# Shaping a minibinder against a PVC group C-methyltransferase domain-containing protein

The starting design is a helical minibinder of 73 residues, whose first two helices lie against a largely helical face of the target, a C-methyltransferase domain-containing protein from the PVC group.

Target sequence: MRKSEYTEGSNDFSTYLEFAQRIERMKETNVAYIKENKSKDRRIFGFGAPAKGNTLLNYFGIGTEYVDYLVEKNQLRNGLYSPGMHIPIVIEDEFDKTPDIYYVLAWNFKKEILAKNKHLLGKGVEFYFPVNPEFL

Starting design: MSEEEEEEEEARKFFRILAKFIKENYDDEDGILILIAVSEYIIRYLKTGDSEELRKAYKIFLEKWKEFEEEEQ

The two are predicted to dock like this:
Amino acid sequence: MRKSEYTEGSNDFSTYLEFAQRIERMKETNVAYIKENKSKDRRIFGFGAPAKGNTLLNYFGIGTEYVDYLVEKNQLRNGLYSPGMHIPIVIEDEFDKTPDIYYVLAWNFKKEILAKNKHLLGKGVEFYFPVNPEFL
Amino acid sequence: MSEEEEEEEEARKFFRILAKFIKENYDDEDGILILIAVSEYIIRYLKTGDSEELRKAYKIFLEKWKEFEEEEQ
Repeated sequence: MRKSEYTEGSNDFSTYLEFAQRIERMKETNVAYIKENKSKDRRIFGFGAPAKGNTLLNYFGIGTEYVDYLVEKNQLRNGLYSPGMHIPIVIEDEFDKTPDIYYVLAWNFKKEILAKNKHLLGKGVEFYFPVNPEFL
Repeated sequence: MSEEEEEEEEARKFFRILAKFIKENYDDEDGILILIAVSEYIIRYLKTGDSEELRKAYKIFLEKWKEFEEEEQ
């Protein structure tokens, strides 16, 4: 028996529960945003197709009924589908459609993405960041 | 030790590890994603008492944590 293992364990479960509620609120906010905009017939594309974006899409239940394409620069992913939700991946330079909303799956690069896409922001394209959601 | 006592001990150890990870990675977006990946199984465990769901959550957590550490290199 490991004698000191539980000296500070009384709050551990509540720490998880508080964080889990944060995650559930984040899911609710994201799904509400997606459904609201689809109800207005707005087109939503994913911005990027990283592996961790797929984990988020699967957890939120966001598939092809809501997001039409994942737009990526990496040619090696051309013609592929996201695992689980099966959203088709297309290459930005070879793709001639612009959405009403980019659902940003490469969220770690927020400042760079917004700086490089000012022209789309100026045209009214919204960039939505699903982790710690923000309005632009 | 009885099977019930072993299961309670496993749960306490896992939640201790989770609490530490949460405190260290609360604002880390990749850390949040690891916790998202395991939350479904933890919630099922809490609702059903099925210890296999908690064991699945622990396996996934360790796997994703290893990937998380390797990407930081």

On the binder's first helix, Phe15, Ala19 and Ile22 cover the target's Asp12, Phe13, Thr15, Tyr16 and Phe19. Its second helix runs from the target's Trp107 and Lys52, past Ile23 and Tyr59, to Phe13. All structures and binding outcomes here are predictions drawn from modeled interfaces, not measurements.

Round 1. Does I36F weaken or strengthen predicted binding to the target? Result: it weakens it. The binder's Ile36, on the second helix, rests against the target's Ile23, Met26 and Tyr59. Phenylalanine is also hydrophobic, but its rigid ring may fit this patch poorly. The variant yields no reliable pose in which to check.

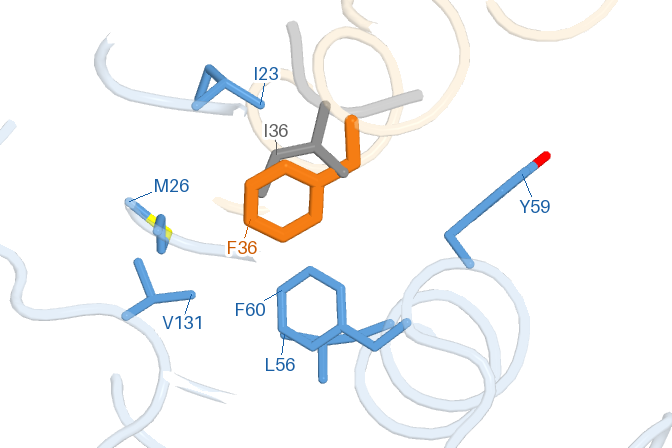
I36F near the target's Ile23, Met26 and Tyr59, with the old side chain gray, the new one orange and target residues blue. Only one of the repeated predictions is pictured each time, with dashes for its possible hydrogen bonds; only those that persist from model to model count as bonds in the text.

Round 2. Is the binder predicted to bind better with R16F? Result: no, worse. Arg16, on the binder's first helix, forms a salt bridge with the target's Asp12. Phenylalanine offers that carboxylate neither a charge nor a hydrogen bond, a plausible cause, though the variant cannot be placed with confidence.

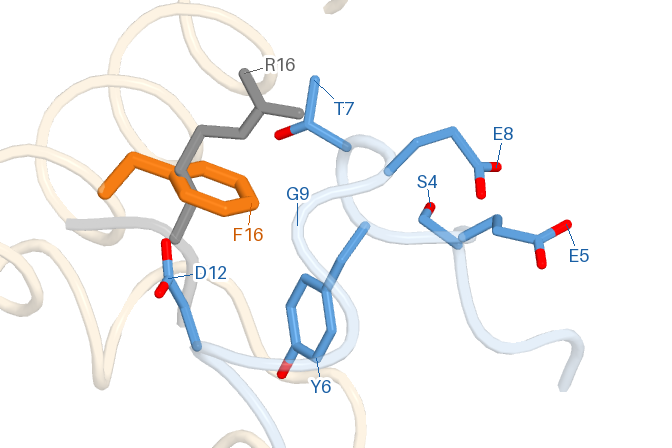
R16F near the target's Tyr6 and Asp12.

Round 3. Where does the variant with E29A, L35F and S39A land relative to the best design so far? Result: below it in predicted binding. On the binder's second helix, Glu29 lies against the target's Trp107 and Val131, Leu35 touches Phe19, and Ser39 hydrogen-bonds to Tyr16. The alanines remove surface and a hydroxyl, while phenylalanine adds bulk. No dependable pose emerges, and the blame cannot be divided.

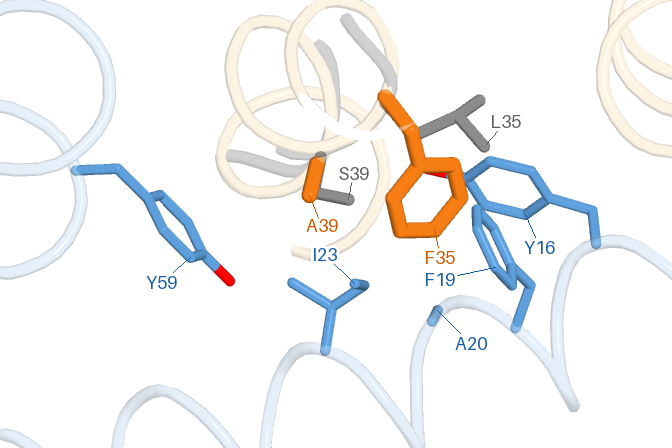
L35F and S39A near the target's Tyr16, Phe19 and Ile23.

Round 4. Gain, loss or no change from F15V? Result: a predicted loss. The ring of the binder's Phe15 spreads over the target's Asp12, Phe13 and Tyr16. Valine is probably too small to cover this aromatic patch, although its placement is uncertain.

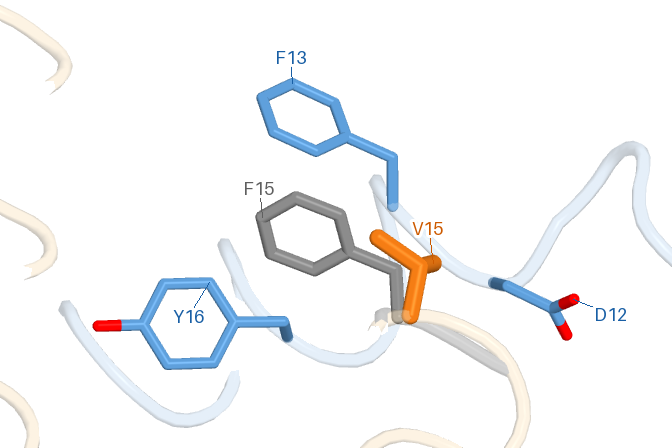
F15V, laid onto the earlier design's pose, with the target's Asp12, Phe13 and Tyr16.

Round 5. Will L33V let the binder engage the target more strongly? Result: yes, far more strongly in the prediction. The binder's Leu33 meets the target's Lys52, Leu56 and Trp107. Valine keeps Lys52 and Trp107, trading Leu56 for Thr55 and Val131. The binder's Asp27 now forms a salt bridge with the target's Arg22 and touches Pro133, while the binder's Asp30 hydrogen-bonds to Trp107. The shorter side chain may let this end of the helix settle more snugly. L33V is carried forward.

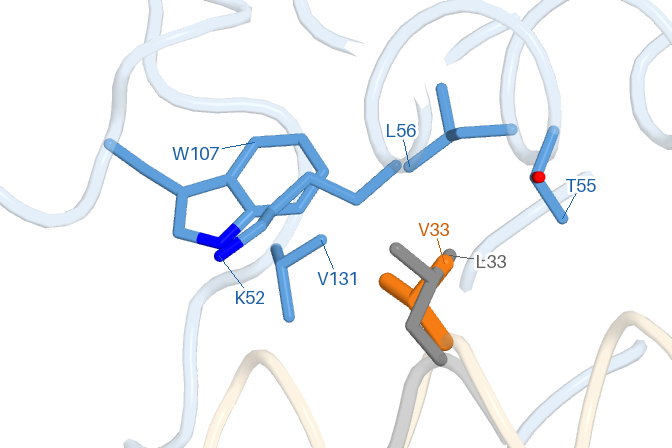
L33V among the target's Lys52, Thr55, Leu56, Trp107 and Val131.

Round 6. Does the Y26P substitution tend to improve or spoil predicted binding? Result: it seems to do neither. Tyr26, in the loop after the binder's first helix, leans on the target's Arg22 and hydrogen-bonds to it through the backbone. Proline gives up the packing but keeps the bond, suggesting that the ring is dispensable. The substitution is not kept.

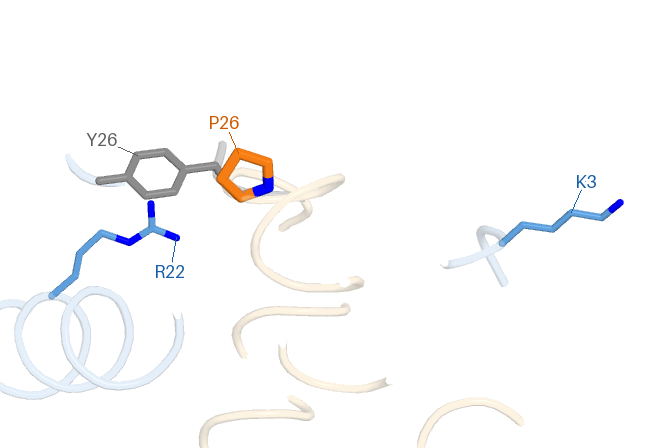
Y26P near the target's Lys3 and Arg22.

Round 7. Do R16Y, I36D and I43F together weaken or strengthen binding? Result: they are predicted to weaken it greatly. The binder's Arg16 touches the target's Asp12, Ile36 sits against Ile23 and Tyr59, and Ile43 only grazes Tyr16. Pressing aspartate into a hydrophobic patch would be costly, but with two new rings as well and no credible pose, that is only a suspicion.

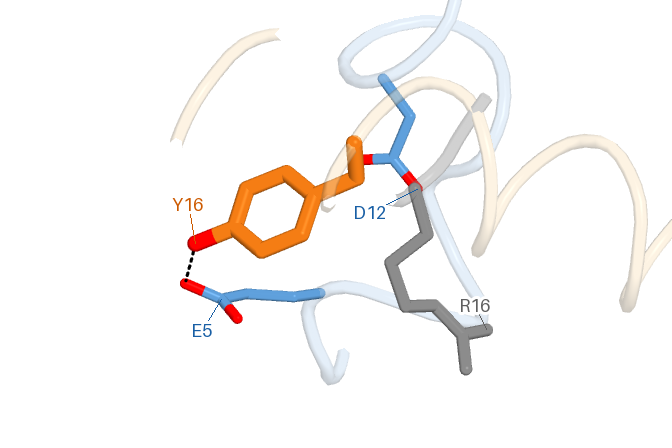
R16Y near the target's Glu5 and Asp12.

Round 8. Does the binder bind better with K23H, D30S and V33I? Result: no, it is expected to bind far worse. The binder's Lys23 just brushes the target's Thr15, Asp30 bonds with Lys52 and Trp107, and Val33 nestles between those same residues. Serine cannot form the salt bridge, and isoleucine may crowd valine's niche. Neither effect is isolated, and the model finds no convincing pose.

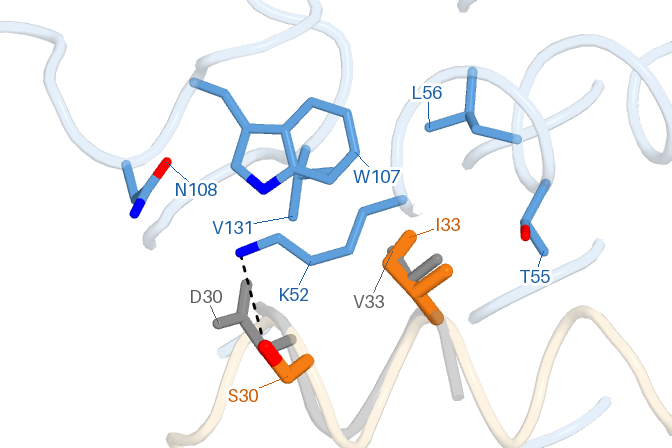
V33I and D30S near the target's Lys52, Thr55 and Trp107.

Round 9. Where does the F15L variant land against the best design so far? Result: far below it in predicted binding. The binder's Phe15 contacts the target's Phe13 and Tyr16, whereas leucine keeps only Tyr16, adding a backbone hydrogen bond to it. Despite some new packing elsewhere, the binder's Asp27 leaves the target's Pro133, and its Asp30 loses the bond to Trp107. With valine also faring worse, this position appears to need an aromatic ring's breadth.

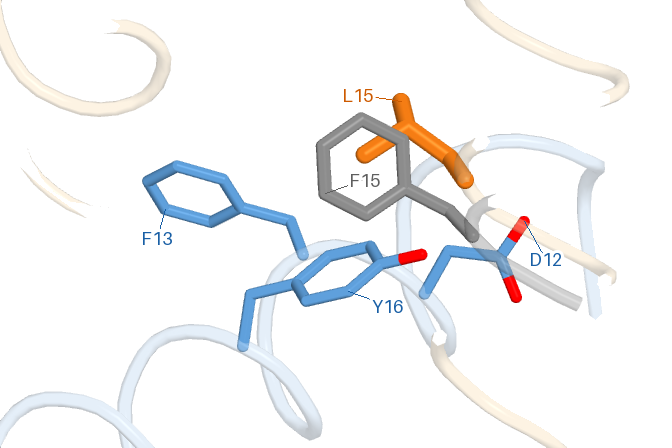
F15L beside the target's Asp12, Phe13 and Tyr16.

Round 10. Gain, loss or no change from E29L, E71R and E72Q? Result: a computed loss. The binder's Leu29 retains glutamate's contacts with the target's Trp107, Val131 and Pro133 and adds Asn108. On the binder's third helix, Arg71 gives up the target's Pro50, Ala51 and a salt bridge with Arg77, while Gln72 drops faint contacts with Lys52 and Asn108. The binder's Asp27 and Asp30 also lose their bonds to the target's Arg22 and Trp107, respectively. These polar losses may matter, but no single substitution can be blamed.

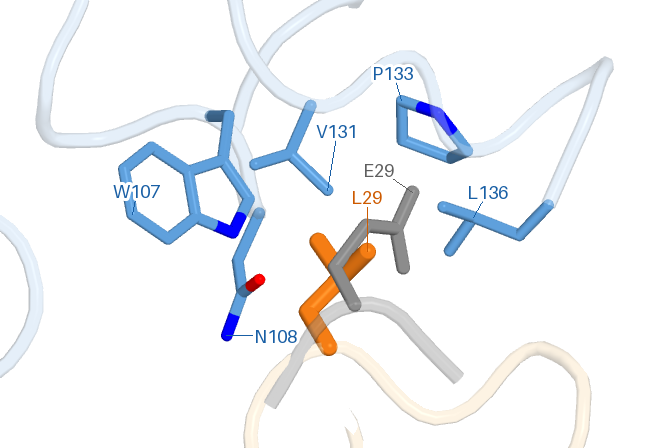
E29L near the target's Trp107, Asn108, Val131 and Pro133.

Round 11. Will I36R let the binder engage the target more strongly? Result: no, much less strongly, according to the model. Arginine puts a charged group where the binder's Ile36 meets the target's Ile23 and Tyr59. No trustworthy pose results, but the outcome fits a patch that prefers nonpolar side chains.

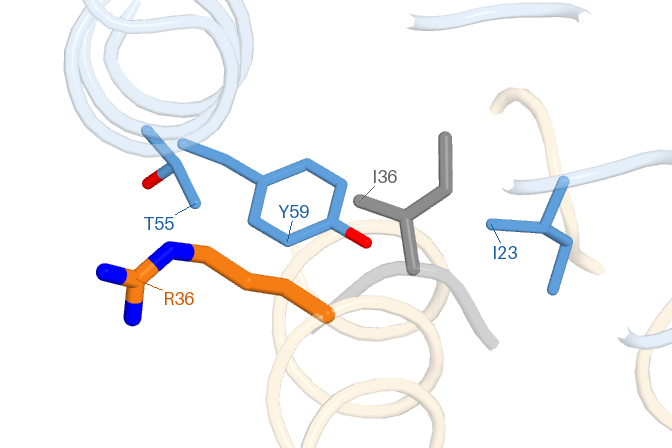
I36R near the target's Ile23, Thr55 and Tyr59.

Round 12. Does R16K tend to improve or spoil binding? Result: it is predicted to do neither. The binder's Arg16 rests on the target's Asp12, which lysine only skims. The binder's Arg12 gains contact with the target's Tyr6, while its Asp27 loses the bridge to Arg22. Retaining a positive charge near Asp12 may be enough. The substitution is set aside.

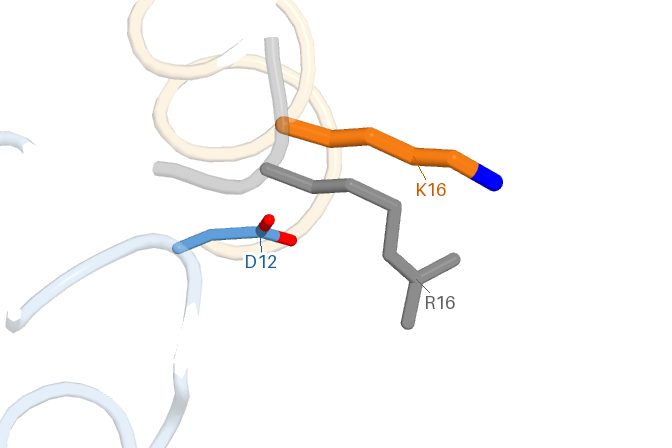
R16K beside the target's Asp12.

Round 13. Do E29P, I42V and E72H weaken or strengthen binding? Result: neither, as predicted binding holds steady. The binder's Pro29 keeps the target's Trp107 and Val131 but not Pro133, Val42 touches Tyr16 as isoleucine does, and His72 loses only marginal contacts. Proline is often tolerated at the start of a helix, and the main packing survives, which may explain the tie. None is retained.

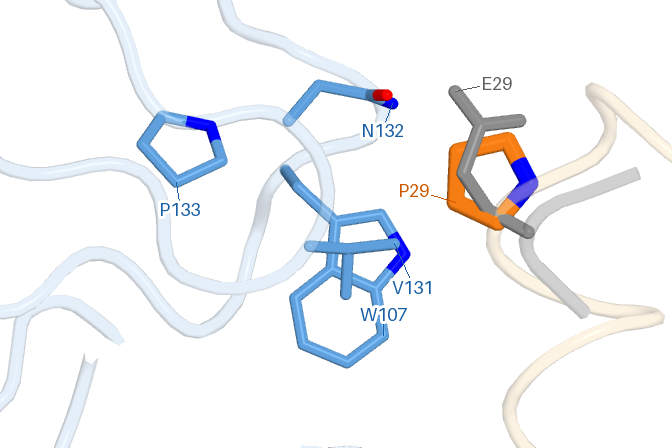
E29P near the target's Trp107, Val131 and Pro133.

Round 14. Is the binder predicted to bind better with L35M? Result: yes, better. Both leucine and methionine at this binder position lie against the target's Phe19. Elsewhere, the binder's Phe15 gains contact with the target's Asp12, and its Lys23 with Thr15. The flexible, sulfur-bearing chain may fit the Phe19 ring more comfortably, though the unchanged partner leaves the reason open. L35M joins L33V in the best design so far.

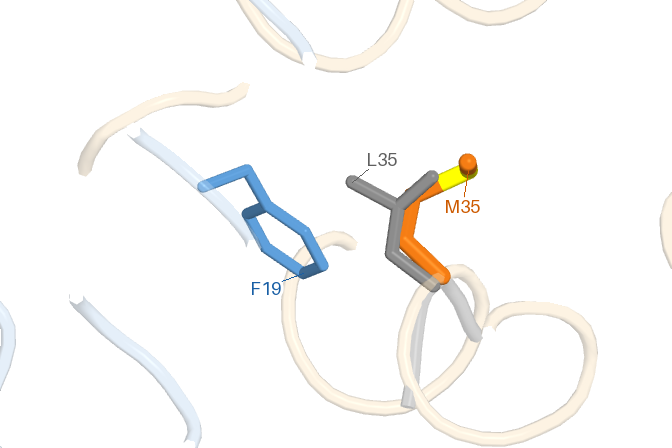
L35M against the target's Phe19.

Round 15. Where does the variant with K23R, I36M and L46I land relative to the best design so far? Result: above it in predicted binding. The binder's Met36 keeps the target's Ile23 and Tyr59 and extends to Leu56 and Phe60. Its Arg23 makes only light contacts around the target's Thr15, and Ile46 stays on Phe13. The binder's Ile32 also reaches the target's Met26, and Val33 reaches Leu56. Fuller hydrophobic packing is a reasonable explanation, but the credit belongs to the set, and all three are carried forward.

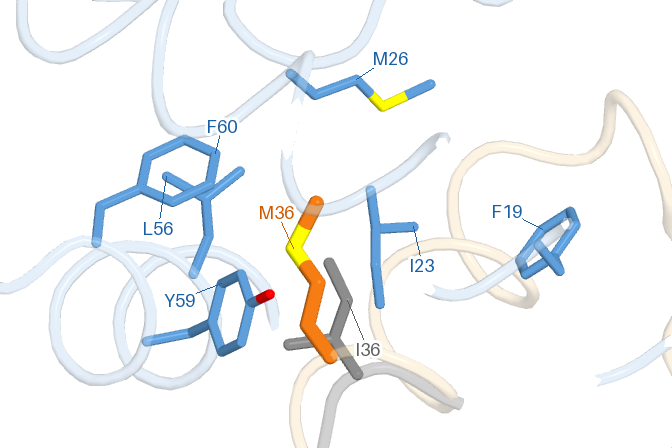
I36M among the target's Ile23, Leu56, Tyr59 and Phe60.

Round 16. Gain, loss or no change from D30A? Result: a large predicted loss. The binder's Asp30 forms a salt bridge with the target's Lys52 and a hydrogen bond with Trp107, while alanine makes no lasting contact. The binder's Asp27 also lets go of the target's Arg22 and Pro133, and its Ile32 leaves Val131. The carboxylate appears to anchor this whole region.

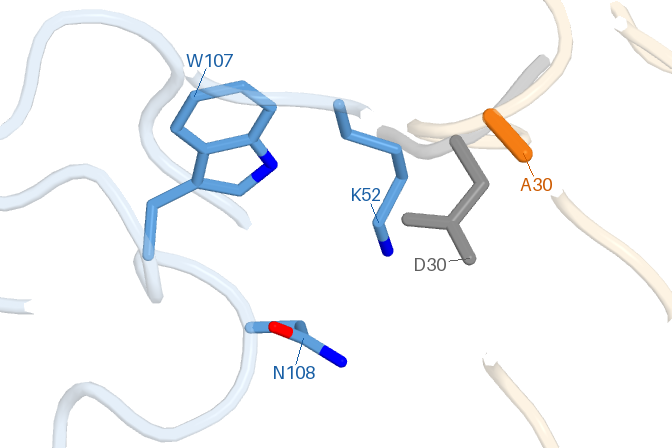
D30A near the target's Lys52, Trp107 and Asn108.

Round 17. Will E71R let the binder engage the target more strongly? Result: no, about as strongly in the model. The binder's Glu71 touches the target's Pro50 and Ala51 and hydrogen-bonds to the Ala51 backbone. Arginine holds none of these, and neighboring third-helix contacts lapse too. That helix therefore seems to contribute little, and E71R alone probably does not explain round 10. It is not adopted.

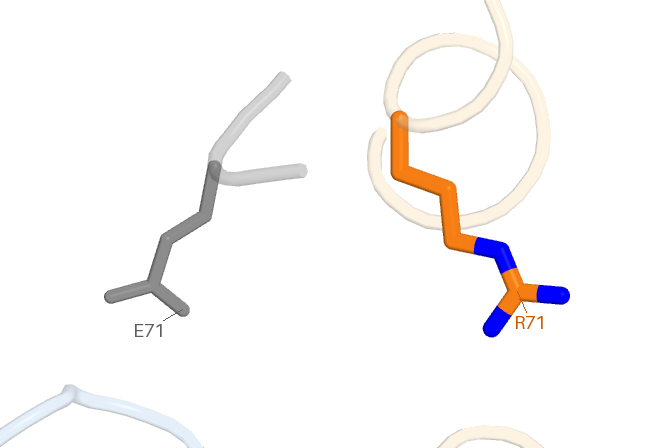
E71R, with the old binder laid onto the new pose and no target residue close enough to draw.

Round 18. Does V33E tend to improve or spoil predicted binding? Result: it spoils it badly. The binder's Val33 sits against the target's Thr55, Leu56 and Trp107. Glutamate touches Lys52 and hydrogen-bonds to Thr55, but abandons Leu56 and Trp107, and the binder's Asp30 loses its bond to that tryptophan. A new polar contact apparently cannot repay the loss of compact nonpolar packing.

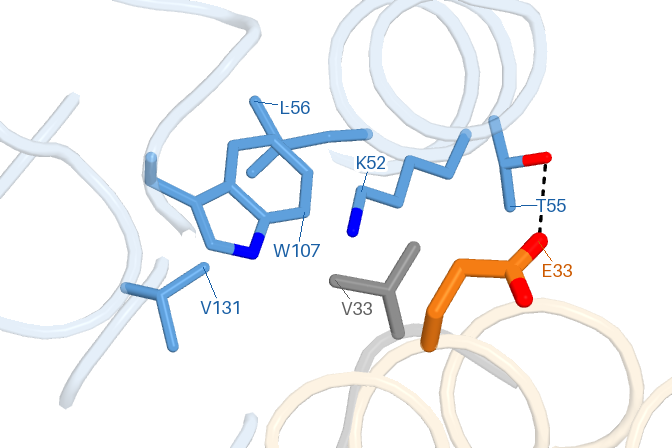
V33E among the target's Lys52, Thr55, Leu56 and Trp107.

Round 19. Does R16H weaken or strengthen binding? Result: neither, with the prediction about level. The binder's Arg16 now has only a glancing contact with the target's Asp12, and histidine hydrogen-bonds to it, while the binder's Ile32 loses the target's Val131. Histidine and lysine both pass here and phenylalanine does not, suggesting that polarity matters more than a particular bond. R16H is left out.

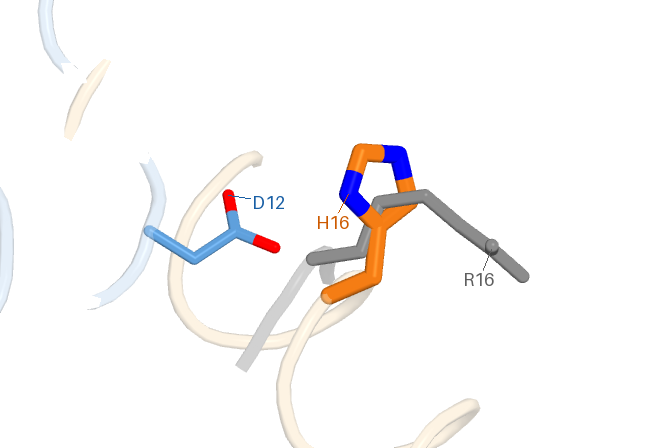
R16H beside the target's Asp12.

The best design overall comes from round 15 and carries K23R, L33V, L35M, I36M and L46I. It is predicted to bind far better than the start, with a confidently modeled interface.

Final design: MSEEEEEEEEARKFFRILAKFIRENYDDEDGIVIMMAVSEYIIRYIKTGDSEELRKAYKIFLEKWKEFEEEEQ

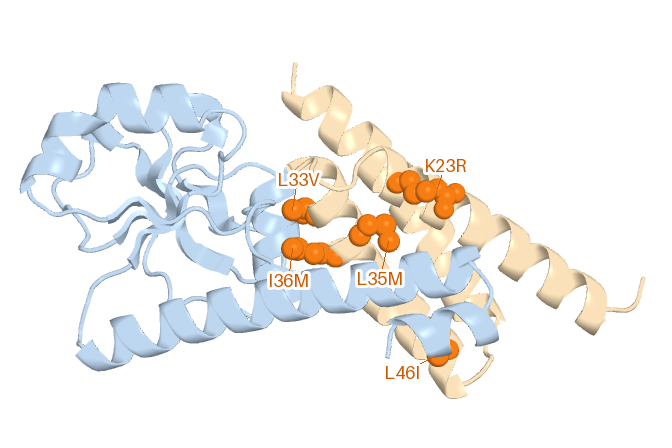
The final complex, with the target pale blue, the binder pale orange and side chains that differ from the start as orange spheres.

For this target, the predictions favor a hydrophobic core held by a polar anchor. Binder position 15 wants an aromatic ring over the target's Phe13 and Tyr16. Position 33 wants a small nonpolar side chain, valine, beside the target's Thr55, Leu56 and Trp107. Methionine suits position 35, against the target's Phe19, and appears to suit position 36, among Ile23, Leu56, Tyr59 and Phe60, though it is tested there only in combination. Binder position 30 wants aspartate to engage the target's Lys52 and Trp107.

Binder positions 26 and 71 allow more freedom, as does position 16 among arginine, lysine and histidine. The predictions argue against charges at 33 or 36, phenylalanine at 16 or 36, smaller aliphatic side chains at 15, and removing the carboxylate at 30.